# Side-chain substitutions in a minibinder against a putative pre-16S rRNA nuclease

The target is a putative pre-16S rRNA nuclease from Gammaproteobacteria, possibly one domain of it, and the binder is a helical protein of 69 residues.

Target sequence: MTSTIRAMAFDFGTKRIGIAFGQSLTQTSEPIPEITARDGIPDWQEIEKLLNEWQPDVLVTGLPLNMDGTSNAMCQRARKFARRLHGRFGLPSHVWDERLSSEAAKEEQPAHNYKQSAVDSLAACYILTSWFYNDMPNDPA

Starting binder: MTAKELAAEVFNAFMVAPDNPAEMRSLVRLMRDLARETGDPEVIEKYNIAREDFIDEYGDKYGEFKEIQ

Modelled complex:
């Protein structure tokens, strides 16, 4: 009954994971404070709390592909993280090529003054906004 | 390859491996052995991380994997 997709995006890292939330209707996103990770493993209860609070329909994790489009070890780690999101929480979980998110998404968003605490999740915002801008492709992890 | 370098490779293998409990258990065992043999704090930390992750995902019914100080 709604055509709007609520989505949460993740900028996976081994020490910190950036997080953003947004809606397809506006094609915008806002940063959520990052969470810590122990060599890529987050506190899964913190993620569960965020999912319960924000109620996204779909999850999106960035893939840090090499510039030539080939995969690397960090991409394999990010895909594993995205698969665990689906396995633990039952939500659709996609991946998104981060090479497509940085320049195009920045050019389409207005300039914004973020508090320093939100700056750490801006990459997740660009991932999500770019995914919206490209019509939310179905690329399961 | 040094034992520390091998431990890093084994840890990476664990972190990207398919969801196969037997295979992942074998990797955790190898991490444990490397942590014990080296006594290296970095290797021990990686073992403890892999251990916690494995137990959280698959359990540890018989207490096979103890934390290493």

The site on the target comprises a loop (R38, D39, G40 and I41) and helical residues W44, Q76, R77, K80, R83, R84 and R88. Structures and outcomes alike are computed rather than measured, with each change in binding read from the score a structure prediction model gives the interface. Each design is made from the running best, initially the starting binder, which the model cannot place on the target with confidence.

## 1. D56E

The substitution D56E, in the binder's third helix, leaves predicted affinity about the same. Glutamate keeps the negative charge and adds one methylene group. Neither version has a reliable pose, so there are no contacts to compare, and the starting binder remains the running best.

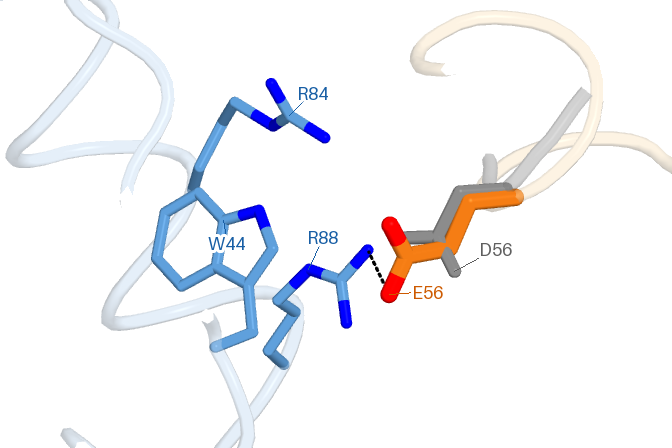
Binder substitution D56E, with the old side chain in gray, the new one in orange, and target W44, R84 and R88 in blue. Only one of the repeated predictions is pictured each time, with dashes for its possible hydrogen bonds; only those that persist from model to model count as bonds in the text.

## 2. E57D

With E57D, at the next position in helix 3, the design is level with the running best by the score. The acidic side chain is shorter, the binder's placement stays uncertain, and the substitution is not kept.

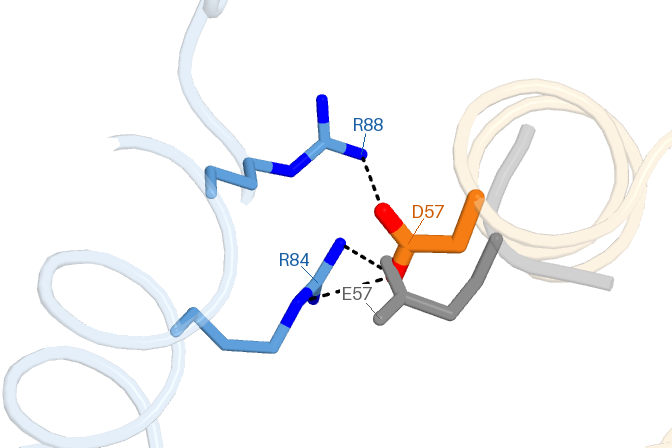
Binder substitution E57D with target R84 and R88.

## 3. E45R and D56I

Combining E45R and D56I in helix 3 gives a design predicted to bind more weakly. Removing two acids and adding a base may be unfavorable near an arginine-rich site, but no dependable pose supports this inference, and the two effects cannot be separated.

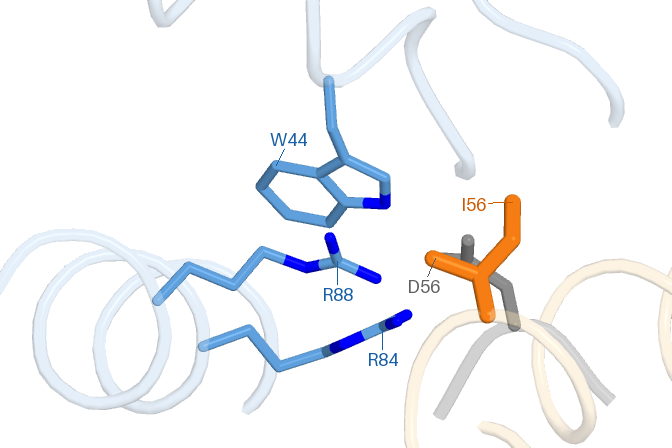
Binder substitution D56I with target W44, R84 and R88.

## 4. F14Q

F14Q, in helix 1, makes little difference to predicted binding. A polar amide replaces an aromatic ring, and the model still finds no convincing placement.

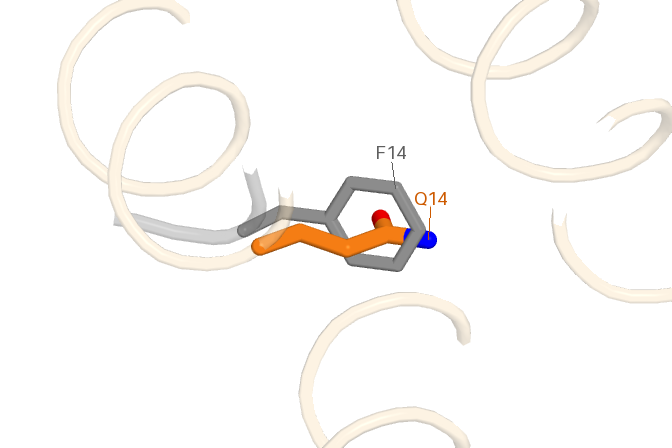
Binder substitution F14Q, with no target residue near enough to draw.

## 5. D53A and D56G

When D53A and D56G are made together, predicted affinity falls. Helix 3 loses two negative charges and gains a glycine, which tends to destabilize helices. Either could matter, but the pose is too uncertain to tell.

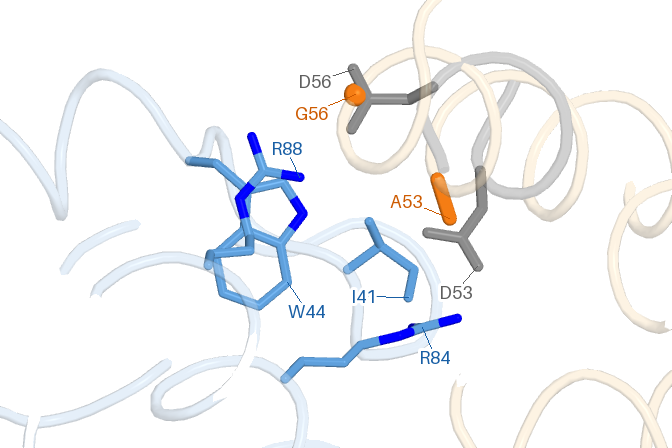
Binder substitutions D53A and D56G with target I41, W44, R84 and R88.

## 6. F11H

The F11H design is neither superior nor inferior by the score. Histidine puts a smaller, more polar ring on helix 1, and the binding mode remains unresolved.

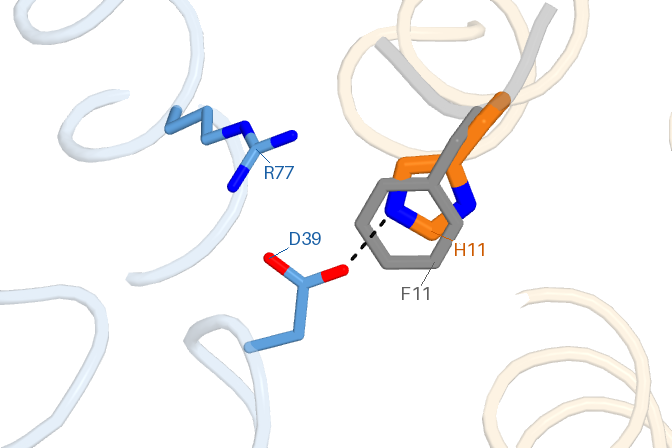
Binder substitution F11H with target D39 and R77.

## 7. K46N

After K46N, predicted affinity is essentially unchanged. Removing one positive charge from helix 3 is not enough to settle the binder against this basic surface.

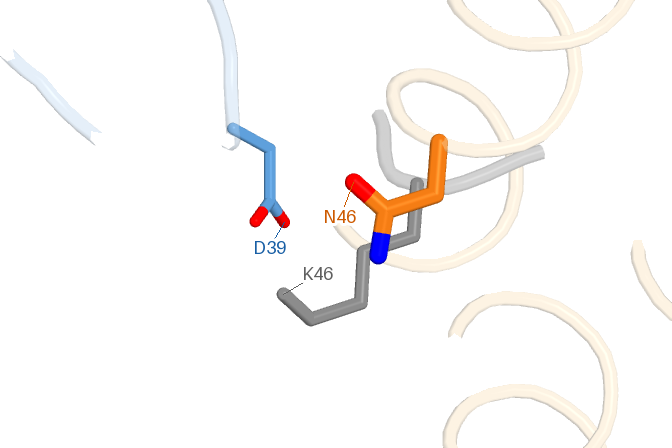
Binder substitution K46N with target D39.

## 8. V16D

V16D, at the end of helix 1, is inferior by the score. A small hydrophobic side chain becomes an acid, so adding negative charge is evidently no general recipe for this site. Without a trustworthy pose, contacts cannot explain the loss.

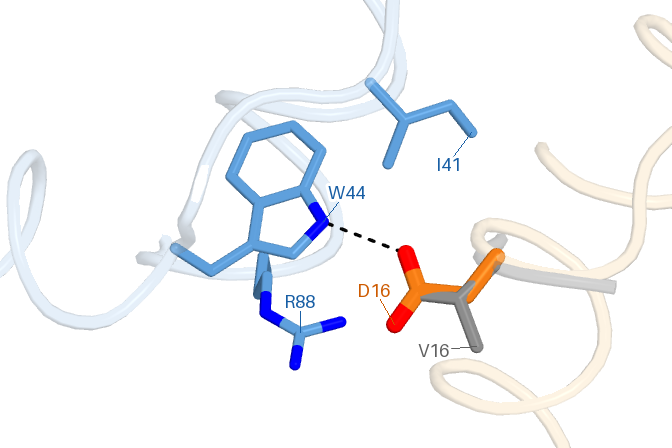
Binder substitution V16D with target I41, W44 and R88, the old binder laid onto the new pose.

## 9. V16L and D53F

The design carrying V16L in helix 1 and D53F in helix 3 is predicted to bind more weakly. Both add hydrophobic bulk, and the second removes an acid. Placement is again uncertain, and neither substitution can be blamed alone. The starting binder is still the running best.

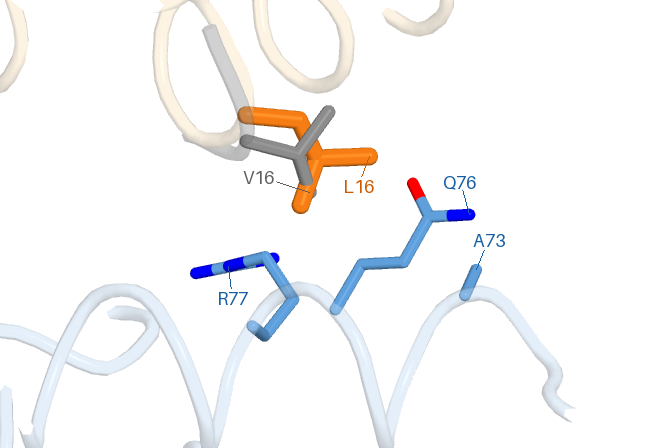
Binder substitution V16L with target A73, Q76 and R77.

## 10. E45L

E45L leaves the score about where it was. Exchanging this helix 3 acid for leucine yields no well-defined complex, and the substitution is set aside.

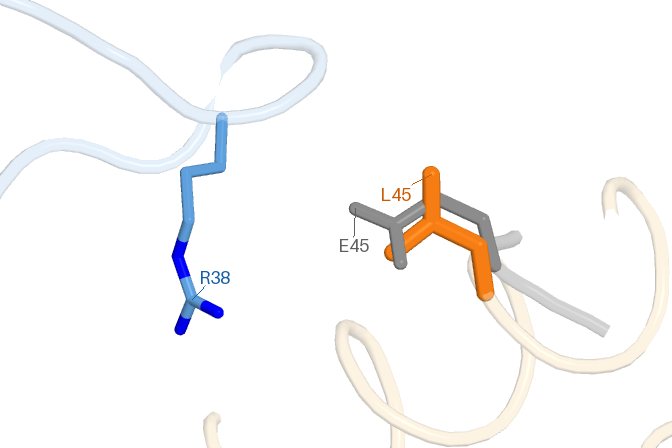
Binder substitution E45L with target R38.

## 11. E57W

With E57W in helix 3, predicted affinity rises sharply. The previously unplaced binder now adopts a defined pose, with its W57 lying against target W44, R84, G87 and R88.

An indole ring offers a broad surface to another aromatic residue, and it can also lie along the aliphatic stems and flat guanidinium groups of arginines. It probably supplies an anchor that neither glutamate nor the aspartate of design 2 provides, despite their complementary charge. This design becomes the running best.

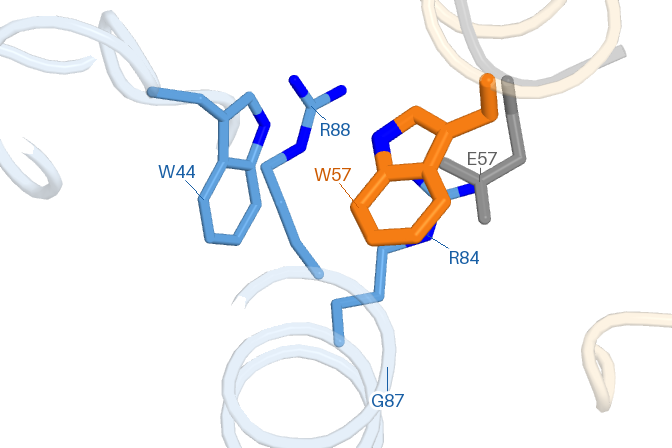
Binder substitution E57W with target W44, R84, G87 and R88.

## 12. I49L

Adding I49L, also in helix 3, gives a design that is superior by the score. The isoleucine touches target R38, whereas leucine reaches both R38 and I41. Elsewhere, binder N12 gains a hydrogen bond to target R77.

The two side chains are isomers, but leucine branches one carbon farther from the backbone, which seems to fit the target loop more closely. I49L joins E57W in the running best.

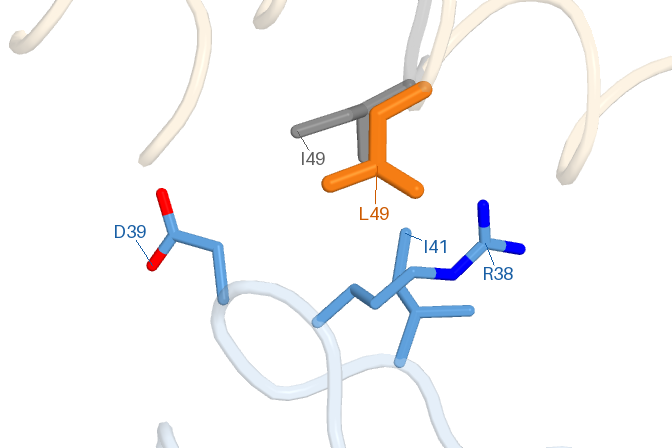
Binder substitution I49L with target R38, D39 and I41.

## 13. D19W and Y58W

Introducing D19W in a loop and Y58W in helix 3 makes predicted affinity fall steeply. In the running best, binder D19 rests against target R84 and forms a salt bridge with it, while binder Y58 only grazes that arginine. With both tryptophans, the defined pose disappears. The lost charge pair, crowding by either ring, or both could be responsible, and neither substitution is kept.

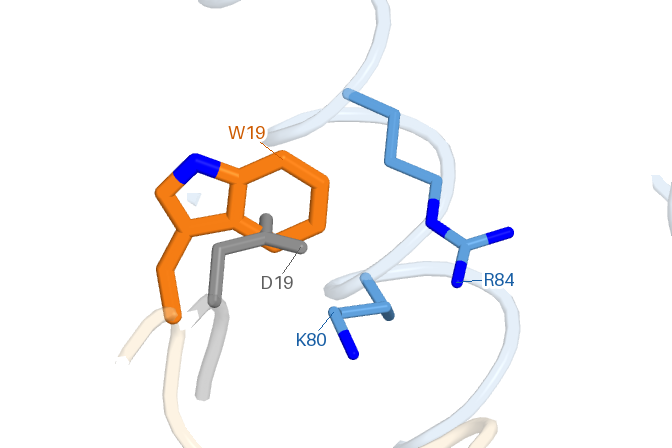
Binder substitution D19W with target K80 and R84.

## 14. M15Q

The M15Q design, altered in helix 1, is predicted to bind far more weakly. Methionine lies against target I41 and R77. Glutamine retains both contacts and adds a hydrogen bond to the backbone of target D39, so the contacts alone do not explain the loss. Plausibly, stripping water from an amide beside I41 costs more than the new bond repays. The binder keeps M15.

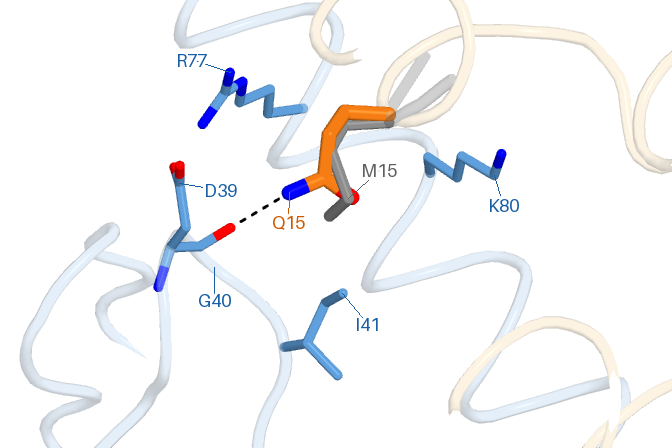
Binder substitution M15Q with target D39, G40, I41, R77 and K80.

## 15. L49Q

L49Q is far inferior by the score. Leucine sits against target R38 and I41, but with glutamine the model can no longer place the binder reliably. Taken with design 12, this suggests that binder position 49 needs a nonpolar side chain, with shape refining the fit. Leucine stays.

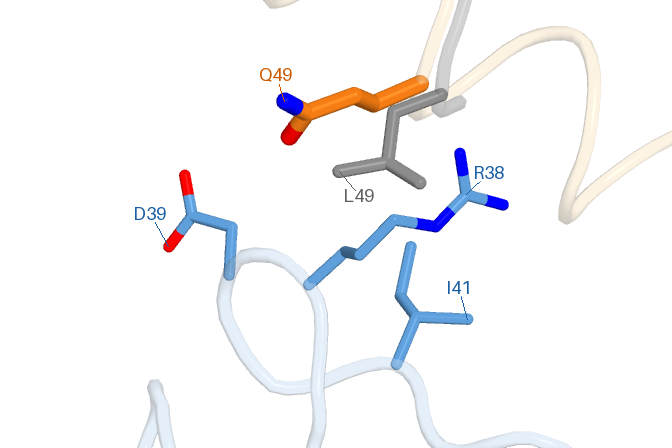
Binder substitution L49Q with target R38, D39 and I41.

## 16. A17S and Y62D

With the loop substitutions A17S and Y62D, the binder is predicted to bind more tightly. Its residue 17 makes a backbone hydrogen bond to target K80 as either alanine or serine, and its residue 62 has no consistent target contact in either form.

The new interaction lies elsewhere, in a salt bridge from binder D19 to target K80. Serine may adjust the loop carrying D19, or the extra acid may favor the basic site from a distance, but neither substitution is tested alone. Both pass into the running best.

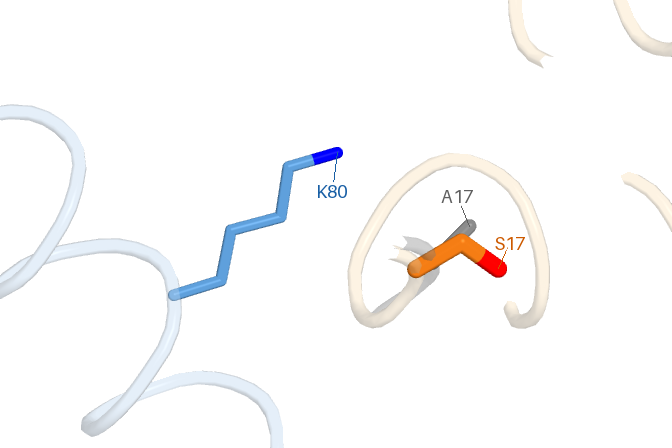
Binder substitution A17S with target K80.

## 17. D53L and W57D

Pairing D53L with W57D in helix 3 causes a large fall in predicted affinity. Beforehand, binder D53 touches target I41 and forms a salt bridge with target R84, while binder W57 nestles among target W44, R84 and R88. Afterward, no reliable pose remains. Design 11 makes loss of the indole a likely cause, although the missing salt bridge may contribute. The pair is discarded.

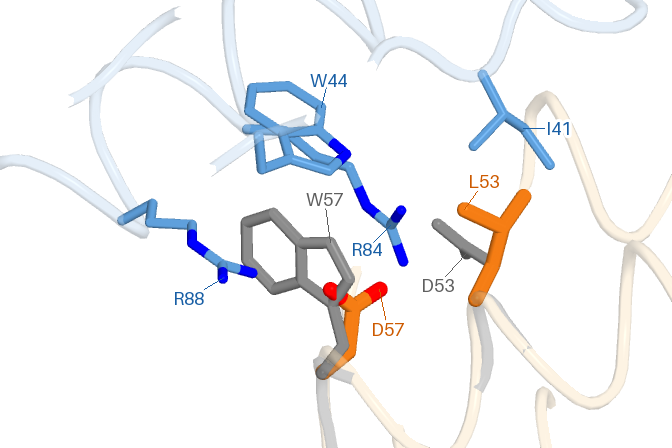
Binder substitutions D53L and W57D with target I41, W44, R84 and R88, the variant laid onto the earlier design's pose.

## 18. F11V

F11V, in helix 1, is inferior by the score. Phenylalanine lies against target D39, which the shorter valine scarcely reaches. Binder M15 also trades contact with target G40 for D39, and binder V16 loses its backbone hydrogen bond to target R83.

The ring may therefore help seat the whole helix. The neutral result of F11H is compatible with this, since histidine keeps a ring and that design has no settled pose. The binder retains F11.

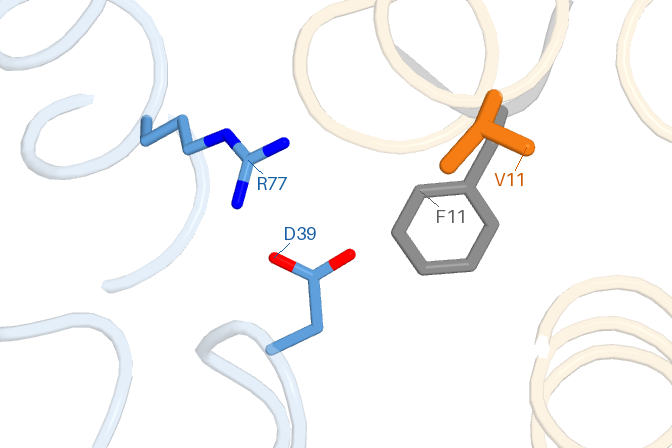
Binder substitution F11V with target D39 and R77.

## What the target favors in a binder

The best overall is design 16, which carries A17S, I49L, E57W and Y62D. It has a confidently modelled interface and is predicted to bind far more tightly than the starting binder.

Final binder: MTAKELAAEVFNAFMVSPDNPAEMRSLVRLMRDLARETGDPEVIEKYNLAREDFIDWYGDKDGEFKEIQ

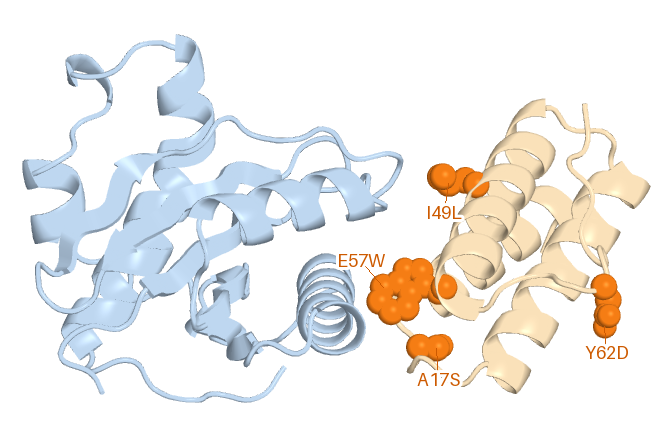
The final complex, with the target in pale blue, the binder in pale orange, and side chains that differ from the start as orange spheres.

The predictions favor two areas of packing. One is a tryptophan at binder position 57, set against target W44, R84 and R88. The other surrounds target I41 and its loop, where the binder is best served by leucine at 49, methionine at 15 and an aromatic ring at 11.

Around these areas, the favored design pairs charges: binder D19 with target K80 and R84, binder E52 with target R38, binder D53 with target R84, binder D56 with target R88, and binder K46 with target D39. Binder N12 hydrogen-bonds to target R77, and backbone hydrogen bonds link binder F14 and S17 to target K80 and binder V16 to target R83. No single substitution in a well-placed binder isolates the worth of these polar contacts.

The predictions disfavor glutamine at binder positions 15 and 49, valine at 11, tryptophans at 19 and 58 together, and the joint loss of D53 and W57. Overall, they favor a binder that meets this basic surface with well-fitted aromatic and aliphatic side chains and keeps its acids where they can reach an arginine or lysine.